# Fitting a minibinder to a DUF1934 protein

Our target was a DUF1934 domain-containing protein from Ruoffia. Its site was built mostly from strands rich in aromatic and aliphatic side chains, bordered by loops and charged residues.

Target sequence: MQRKNIYLEVDQKIRYHKQAHKDEWLLETKGELVDLKTFSKISYVDREDIPIEVKWYTQRDAGHLIAEIKQPQYTLTFNPSKQTYTFYMTPQGLWELAVETEKVQFSETETGVKLMIQYQVLINEEPLGDYEFQLHYRN

Starting binder: MSELEKELYELFDILMRLYPNMKNRKSRRKYRRYLRRFIRLAEKIIKEKKKKKKDDGDDDDDEKKIAEIKEMLRIALALYIARQLPPV

The 88-residue binder met the target mainly through its third helix and the short tail beyond it, with support from the second helix. Every structure here, and every gain, loss or tie, was computed rather than measured. Each mutant was made from the best design so far, which we will call the working design, and compared with it.

## 1. Val88Gln

The predicted interaction between the target and the Val88Gln mutant benefited. At the binder's tip, valine had made backbone hydrogen bonds to target Asp46 and Arg47. Glutamine kept both partners and added target Trp25, again through its backbone, suggesting a better-seated tail. This became the working design.

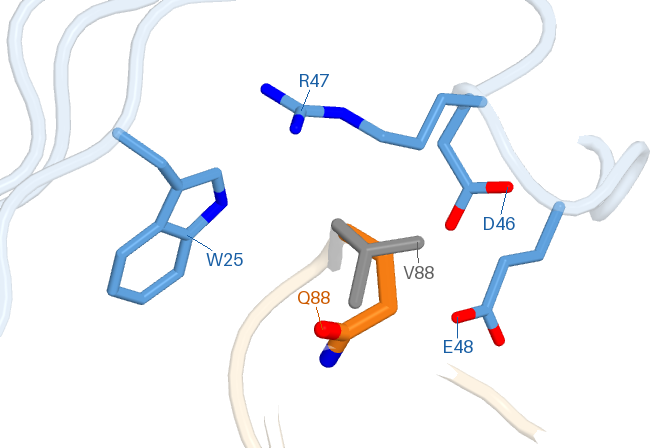
Val88Gln, with the old side chain gray, the new one orange, and target Trp25, Asp46, Arg47 and Glu48 blue. In every panel, a dashed line is a polar contact in that particular model; the text goes by what most predictions agree on, which may be fewer bonds.

## 2. Arg83Tyr

The thing to know about Arg83Tyr is that it greatly weakened the modelled interaction. This third-helix arginine had rested against target Trp25 and formed a salt bridge with Asp23. Tyrosine preserved only the packing, so the charge probably mattered.

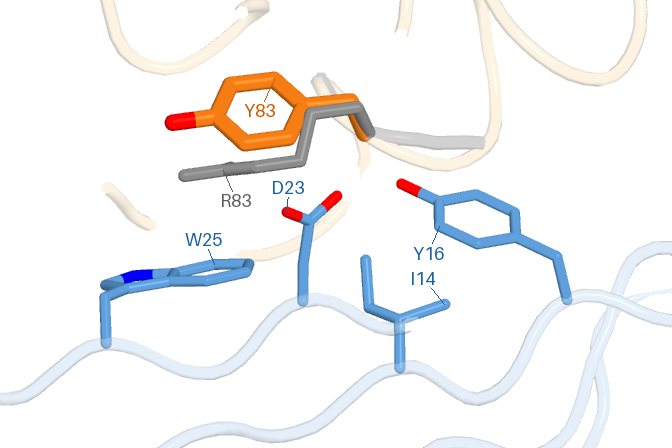
Arg83Tyr beside target Tyr16, Asp23 and Trp25.

## 3. Glu71Arg + Ala78Lys + Pro87Ala

The Glu71Arg + Ala78Lys + Pro87Ala mutant brought no real predicted gain or loss. Binder position 71 made no lasting contact, while Lys78 paired with target Glu126. In the tail, alanine retained proline's backbone hydrogen bonds to target Gln12 and Trp25, although it no longer reached Ile69. We carried none of these forward.

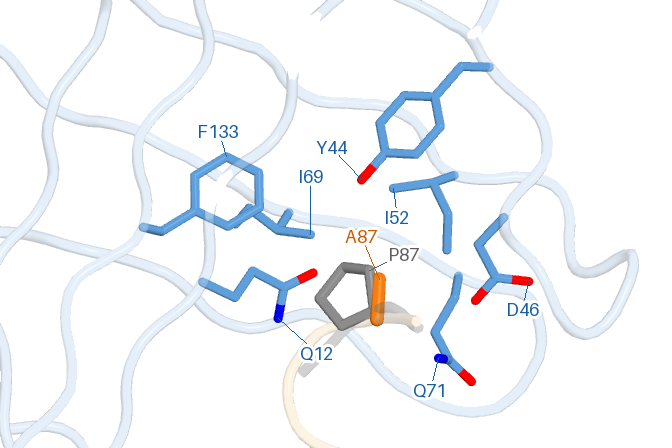
Pro87Ala among target Gln12, Ile52 and Ile69.

## 4. Leu79Ile + Arg83Tyr + Pro87Ala

Modelling suggested that, with Leu79Ile + Arg83Tyr + Pro87Ala, the binder lost much of its affinity. It could not be placed reliably, leaving no new contacts to interpret. Arg83Tyr, already costly alone, was the likeliest cause.

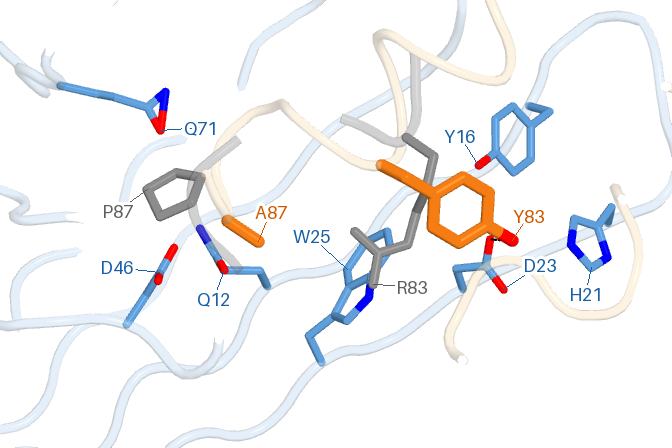
Pro87Ala and Arg83Tyr with target Gln12, Asp23 and Trp25.

## 5. Leu73Met + Pro87Asp + Gln88Met

For Leu73Met + Pro87Asp + Gln88Met, the computed change in binding was a large decrease. Binder position 73 remained peripheral, but the tail rearranged. Aspartate gave up proline's hydrogen bonds and packing, and Met88 shifted toward target Tyr44, Ile69 and Leu76. A carboxylate may have been unwelcome between nonpolar side chains and target Asp46.

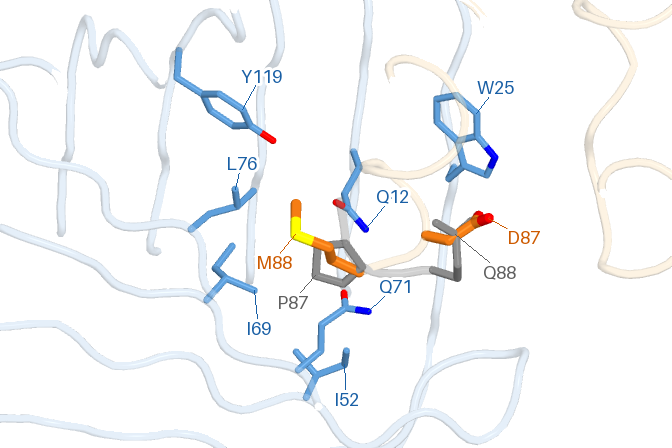
Gln88Met and Pro87Asp near target Trp25, Ile69 and Leu76, with the old binder laid onto the new pose.

## 6. Pro20Thr + Arg28Leu + Pro87Ser

With Pro20Thr + Arg28Leu + Pro87Ser introduced, we saw much looser predicted binding. Threonine let go of target His21, and leucine could not keep the salt bridge to Glu48. Serine hydrogen-bonded to target Gln12 but left Ile52 and Ile69. Any of these losses could have contributed.

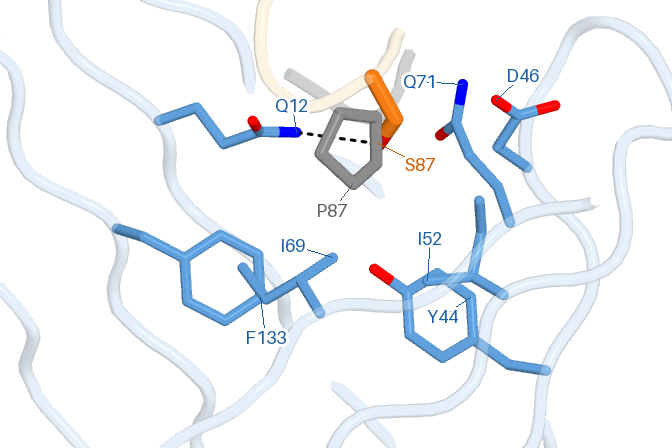
Pro87Ser beside target Gln12, Ile52 and Ile69.

## 7. Arg28Glu + Ala82Asp + Arg83Trp

The modelled interaction with the Arg28Glu + Ala82Asp + Arg83Trp mutant suffered badly. No trustworthy pose emerged, so we could only reason from the old contacts. Arginines that had paired with target Glu48 and Asp23 were gone, and a charge replaced the small alanine nestled against target Tyr16 and Leu128.

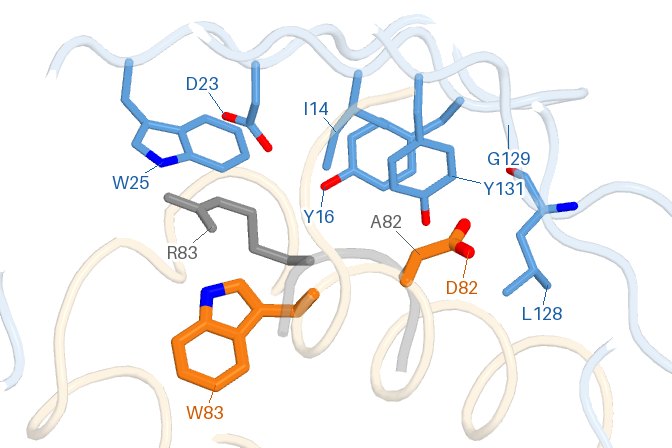
Ala82Asp and Arg83Trp laid onto the earlier pose, with target Tyr16, Asp23 and Leu128.

## 8. Arg74Lys + Pro87Leu + Gln88His

The point about Arg74Lys + Pro87Leu + Gln88His is that it sharply weakened predicted binding. Lysine still paired with target Glu126 but sat near the like-charged Lys18. Leucine kept proline's packing partners, yet both new tail residues lost their hydrogen bonds to target Trp25. Nonpolar contact alone was apparently insufficient.

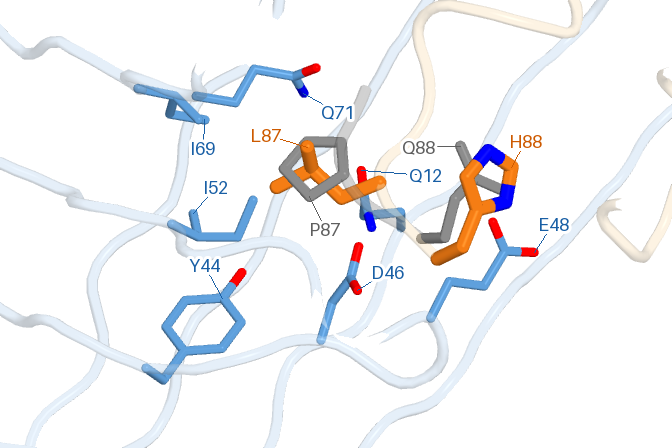
Pro87Leu and Gln88His with target Asp46, Glu48, Ile52 and Ile69.

## 9. Pro20Glu + Arg83Met + Gln84Leu

The Pro20Glu + Arg83Met + Gln84Leu mutant was one to drop, with far worse expected binding. Glutamate lost contact with target His21, and leucine lost a backbone hydrogen bond to Tyr74. Methionine leaned on target Tyr16 but could not pair with Asp23, again suggesting a role for the arginine's charge.

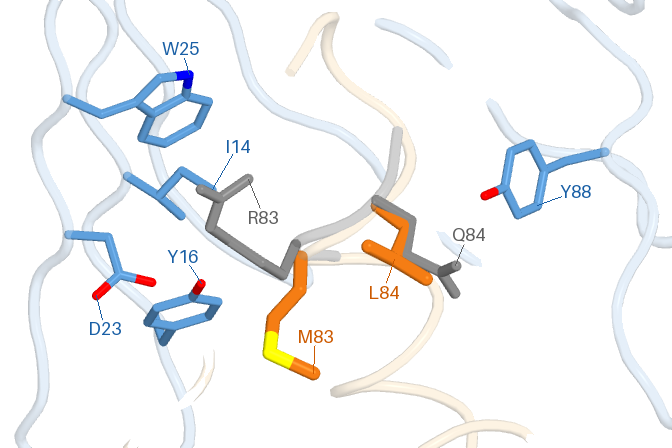
Arg83Met and Gln84Leu near target Tyr16, Asp23 and Tyr88.

## 10. Arg25Met + Glu43Arg + Leu79Lys

Modelling suggested that, after Arg25Met + Glu43Arg + Leu79Lys, the binder roughly retained its affinity. In the second helix, methionine kept only packing against target Glu48, while the new arginine hydrogen-bonded to the backbone of target Pro91. Lysine gave up leucine's contact with target Tyr16. These changes may have balanced, and the working design stayed.

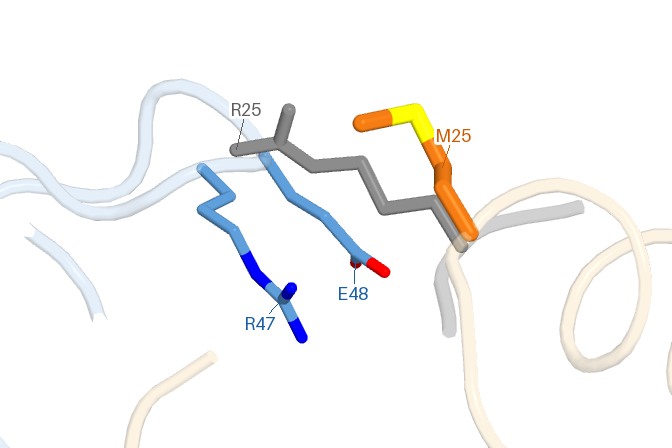
Arg25Met beside target Arg47 and Glu48, with the old binder laid onto the new pose.

## 11. Asn24Asp + Arg28Asp + Leu85Phe

For Asn24Asp + Arg28Asp + Leu85Phe, computed binding fell steeply, and the pose was uncertain. Binder Leu85 had fitted among target Tyr74, Leu76, Tyr88, Leu97 and Val121, where phenylalanine may have been too bulky. The new aspartates could also have repelled target Glu48.

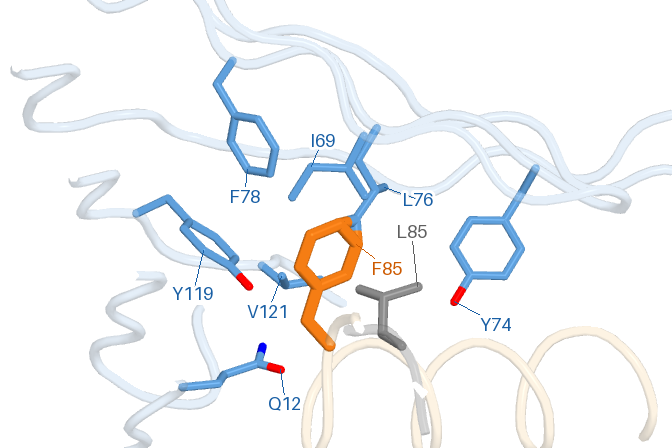
Leu85Phe among target Tyr74, Leu76 and Val121.

## 12. Arg25Lys

When Arg25Lys went in, predicted binding held about steady. Lysine stayed against target Glu48 without arginine's salt bridge, so that pairing seemed dispensable. The working design kept its arginine.

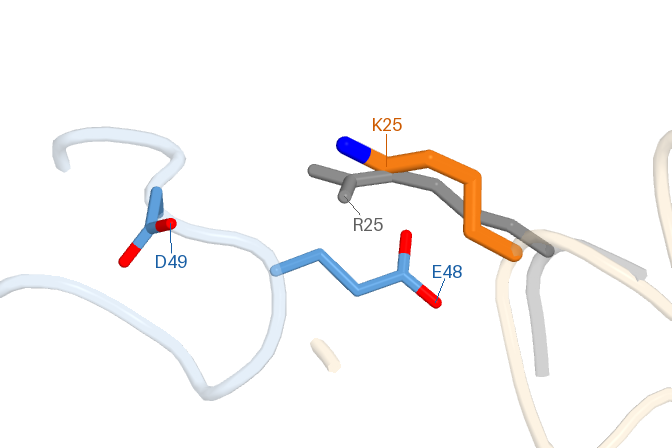
Arg25Lys beside target Glu48 and Asp49.

## 13. Ile39Glu + Leu77Met + Pro87Arg

The predicted interaction with the Ile39Glu + Leu77Met + Pro87Arg mutant suffered heavily. Glutamate lost contact with target Pro91, while methionine stayed on Trp95. Arginine gained a salt bridge to target Asp46 but surrendered the backbone bonds to Gln12 and Trp25, plausibly a poor trade.

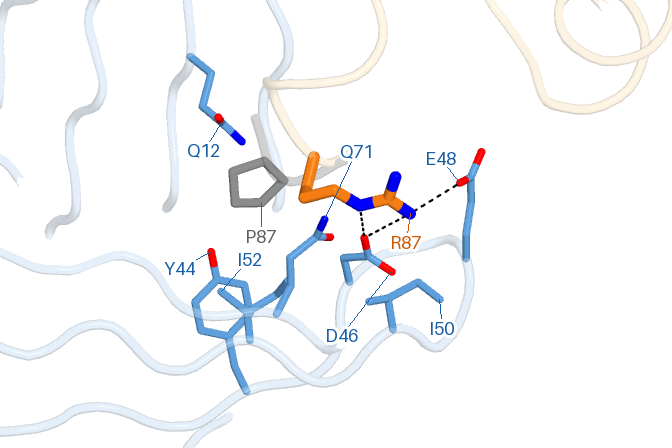
Pro87Arg with target Gln12, Asp46 and Ile52.

## 14. Ala78Lys

What to know about Ala78Lys is that it left the modelled interaction essentially alone. Alanine had only grazed target Leu128; lysine lay against it and paired with Glu126. Losses elsewhere, including binder Pro87's hydrogen bond to target Trp25, may have offset this. The working design was unchanged.

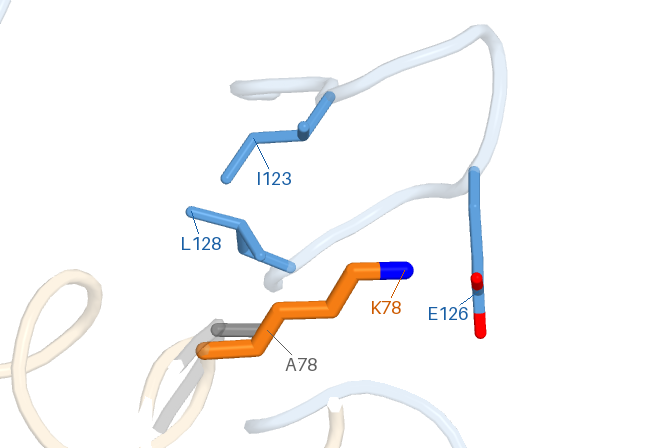
Ala78Lys beside target Ile123, Glu126 and Leu128.

## 15. Leu79Phe + Arg83Tyr + Gln88Phe

The Leu79Phe + Arg83Tyr + Gln88Phe mutant was a discard, predicted to bind far worse. Binder position 79 left target Tyr16, and the tip lost its hydrogen bonds to target Trp25 and Arg47. The new tyrosine hydrogen-bonded to target Tyr16 and Asp23, but probably could not make up for the missing salt bridge.

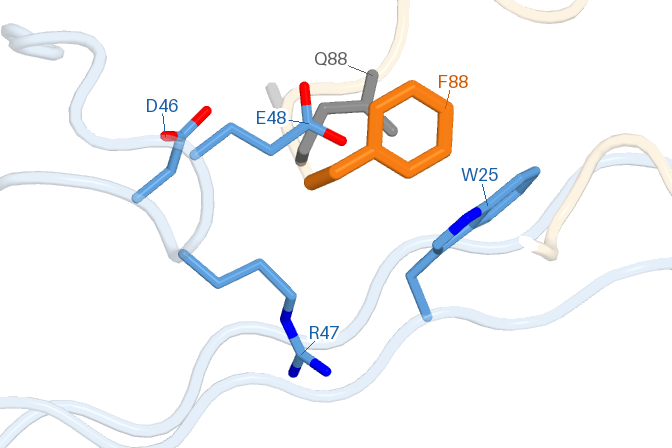
Gln88Phe with target Trp25, Asp46, Arg47 and Glu48.

## 16. Arg74Leu + Ala78Lys + Leu79Ile

Modelling suggested that, upon Arg74Leu + Ala78Lys + Leu79Ile, the binder gained affinity. Along the third helix, Lys78 took over Arg74's salt bridge to target Glu126, Leu74 settled against target Trp95, and position 79 moved from target Tyr16 to Gln19. Since Ala78Lys alone had been neutral, the gain probably required at least one companion, perhaps by adding nonpolar contact while preserving the charge pair. All three were carried forward.

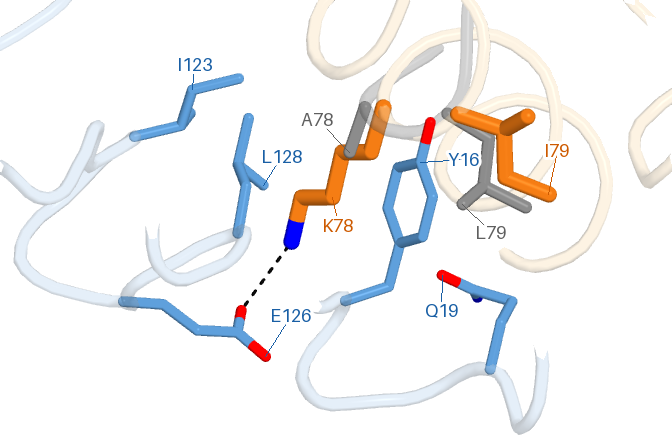
Ala78Lys and Leu79Ile with target Gln19, Ile123, Glu126 and Leu128.

## What this target wanted

The best design carried Val88Gln + Arg74Leu + Ala78Lys + Leu79Ile and was predicted to bind far better than the start.

Final binder: MSELEKELYELFDILMRLYPNMKNRKSRRKYRRYLRRFIRLAEKIIKEKKKKKKDDGDDDDDEKKIAEIKEMLLIALKIYIARQLPPQ

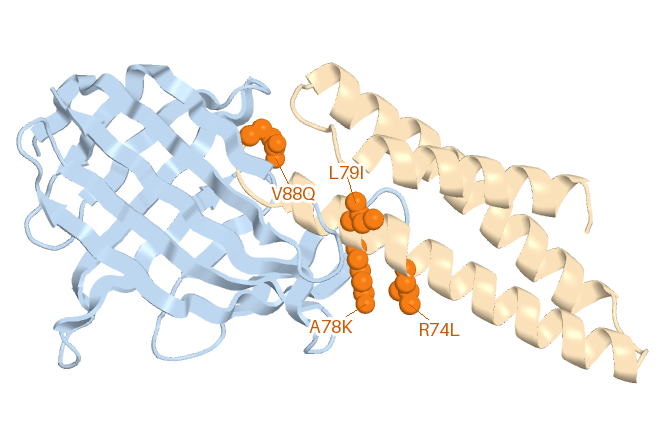
The final complex, with the target pale blue, the binder pale orange and the changed side chains as orange spheres.

The predictions favored an interface carried by the binder's third helix and tail. Nonpolar Leu77, Ile81, Ala82 and Leu85 formed its core, although none was varied alone. Arginine was preferred at binder position 83, opposite target Asp23, and glutamine at 88, where the backbone held target Trp25, Asp46 and Arg47. Position 87 suited proline, with alanine tolerated in one combination. Leu74, Lys78 and Ile79 helped as a set, while position 25 was forgiving.

The predictions argued against removing the binder's charge at 83. Less certainly, because these substitutions came in groups, they disfavored polar or larger residues at 87, an acid at 82, extra bulk at 85, and replacing Pro20, Arg28 or Gln88. A new salt bridge did not by itself ensure better predicted binding.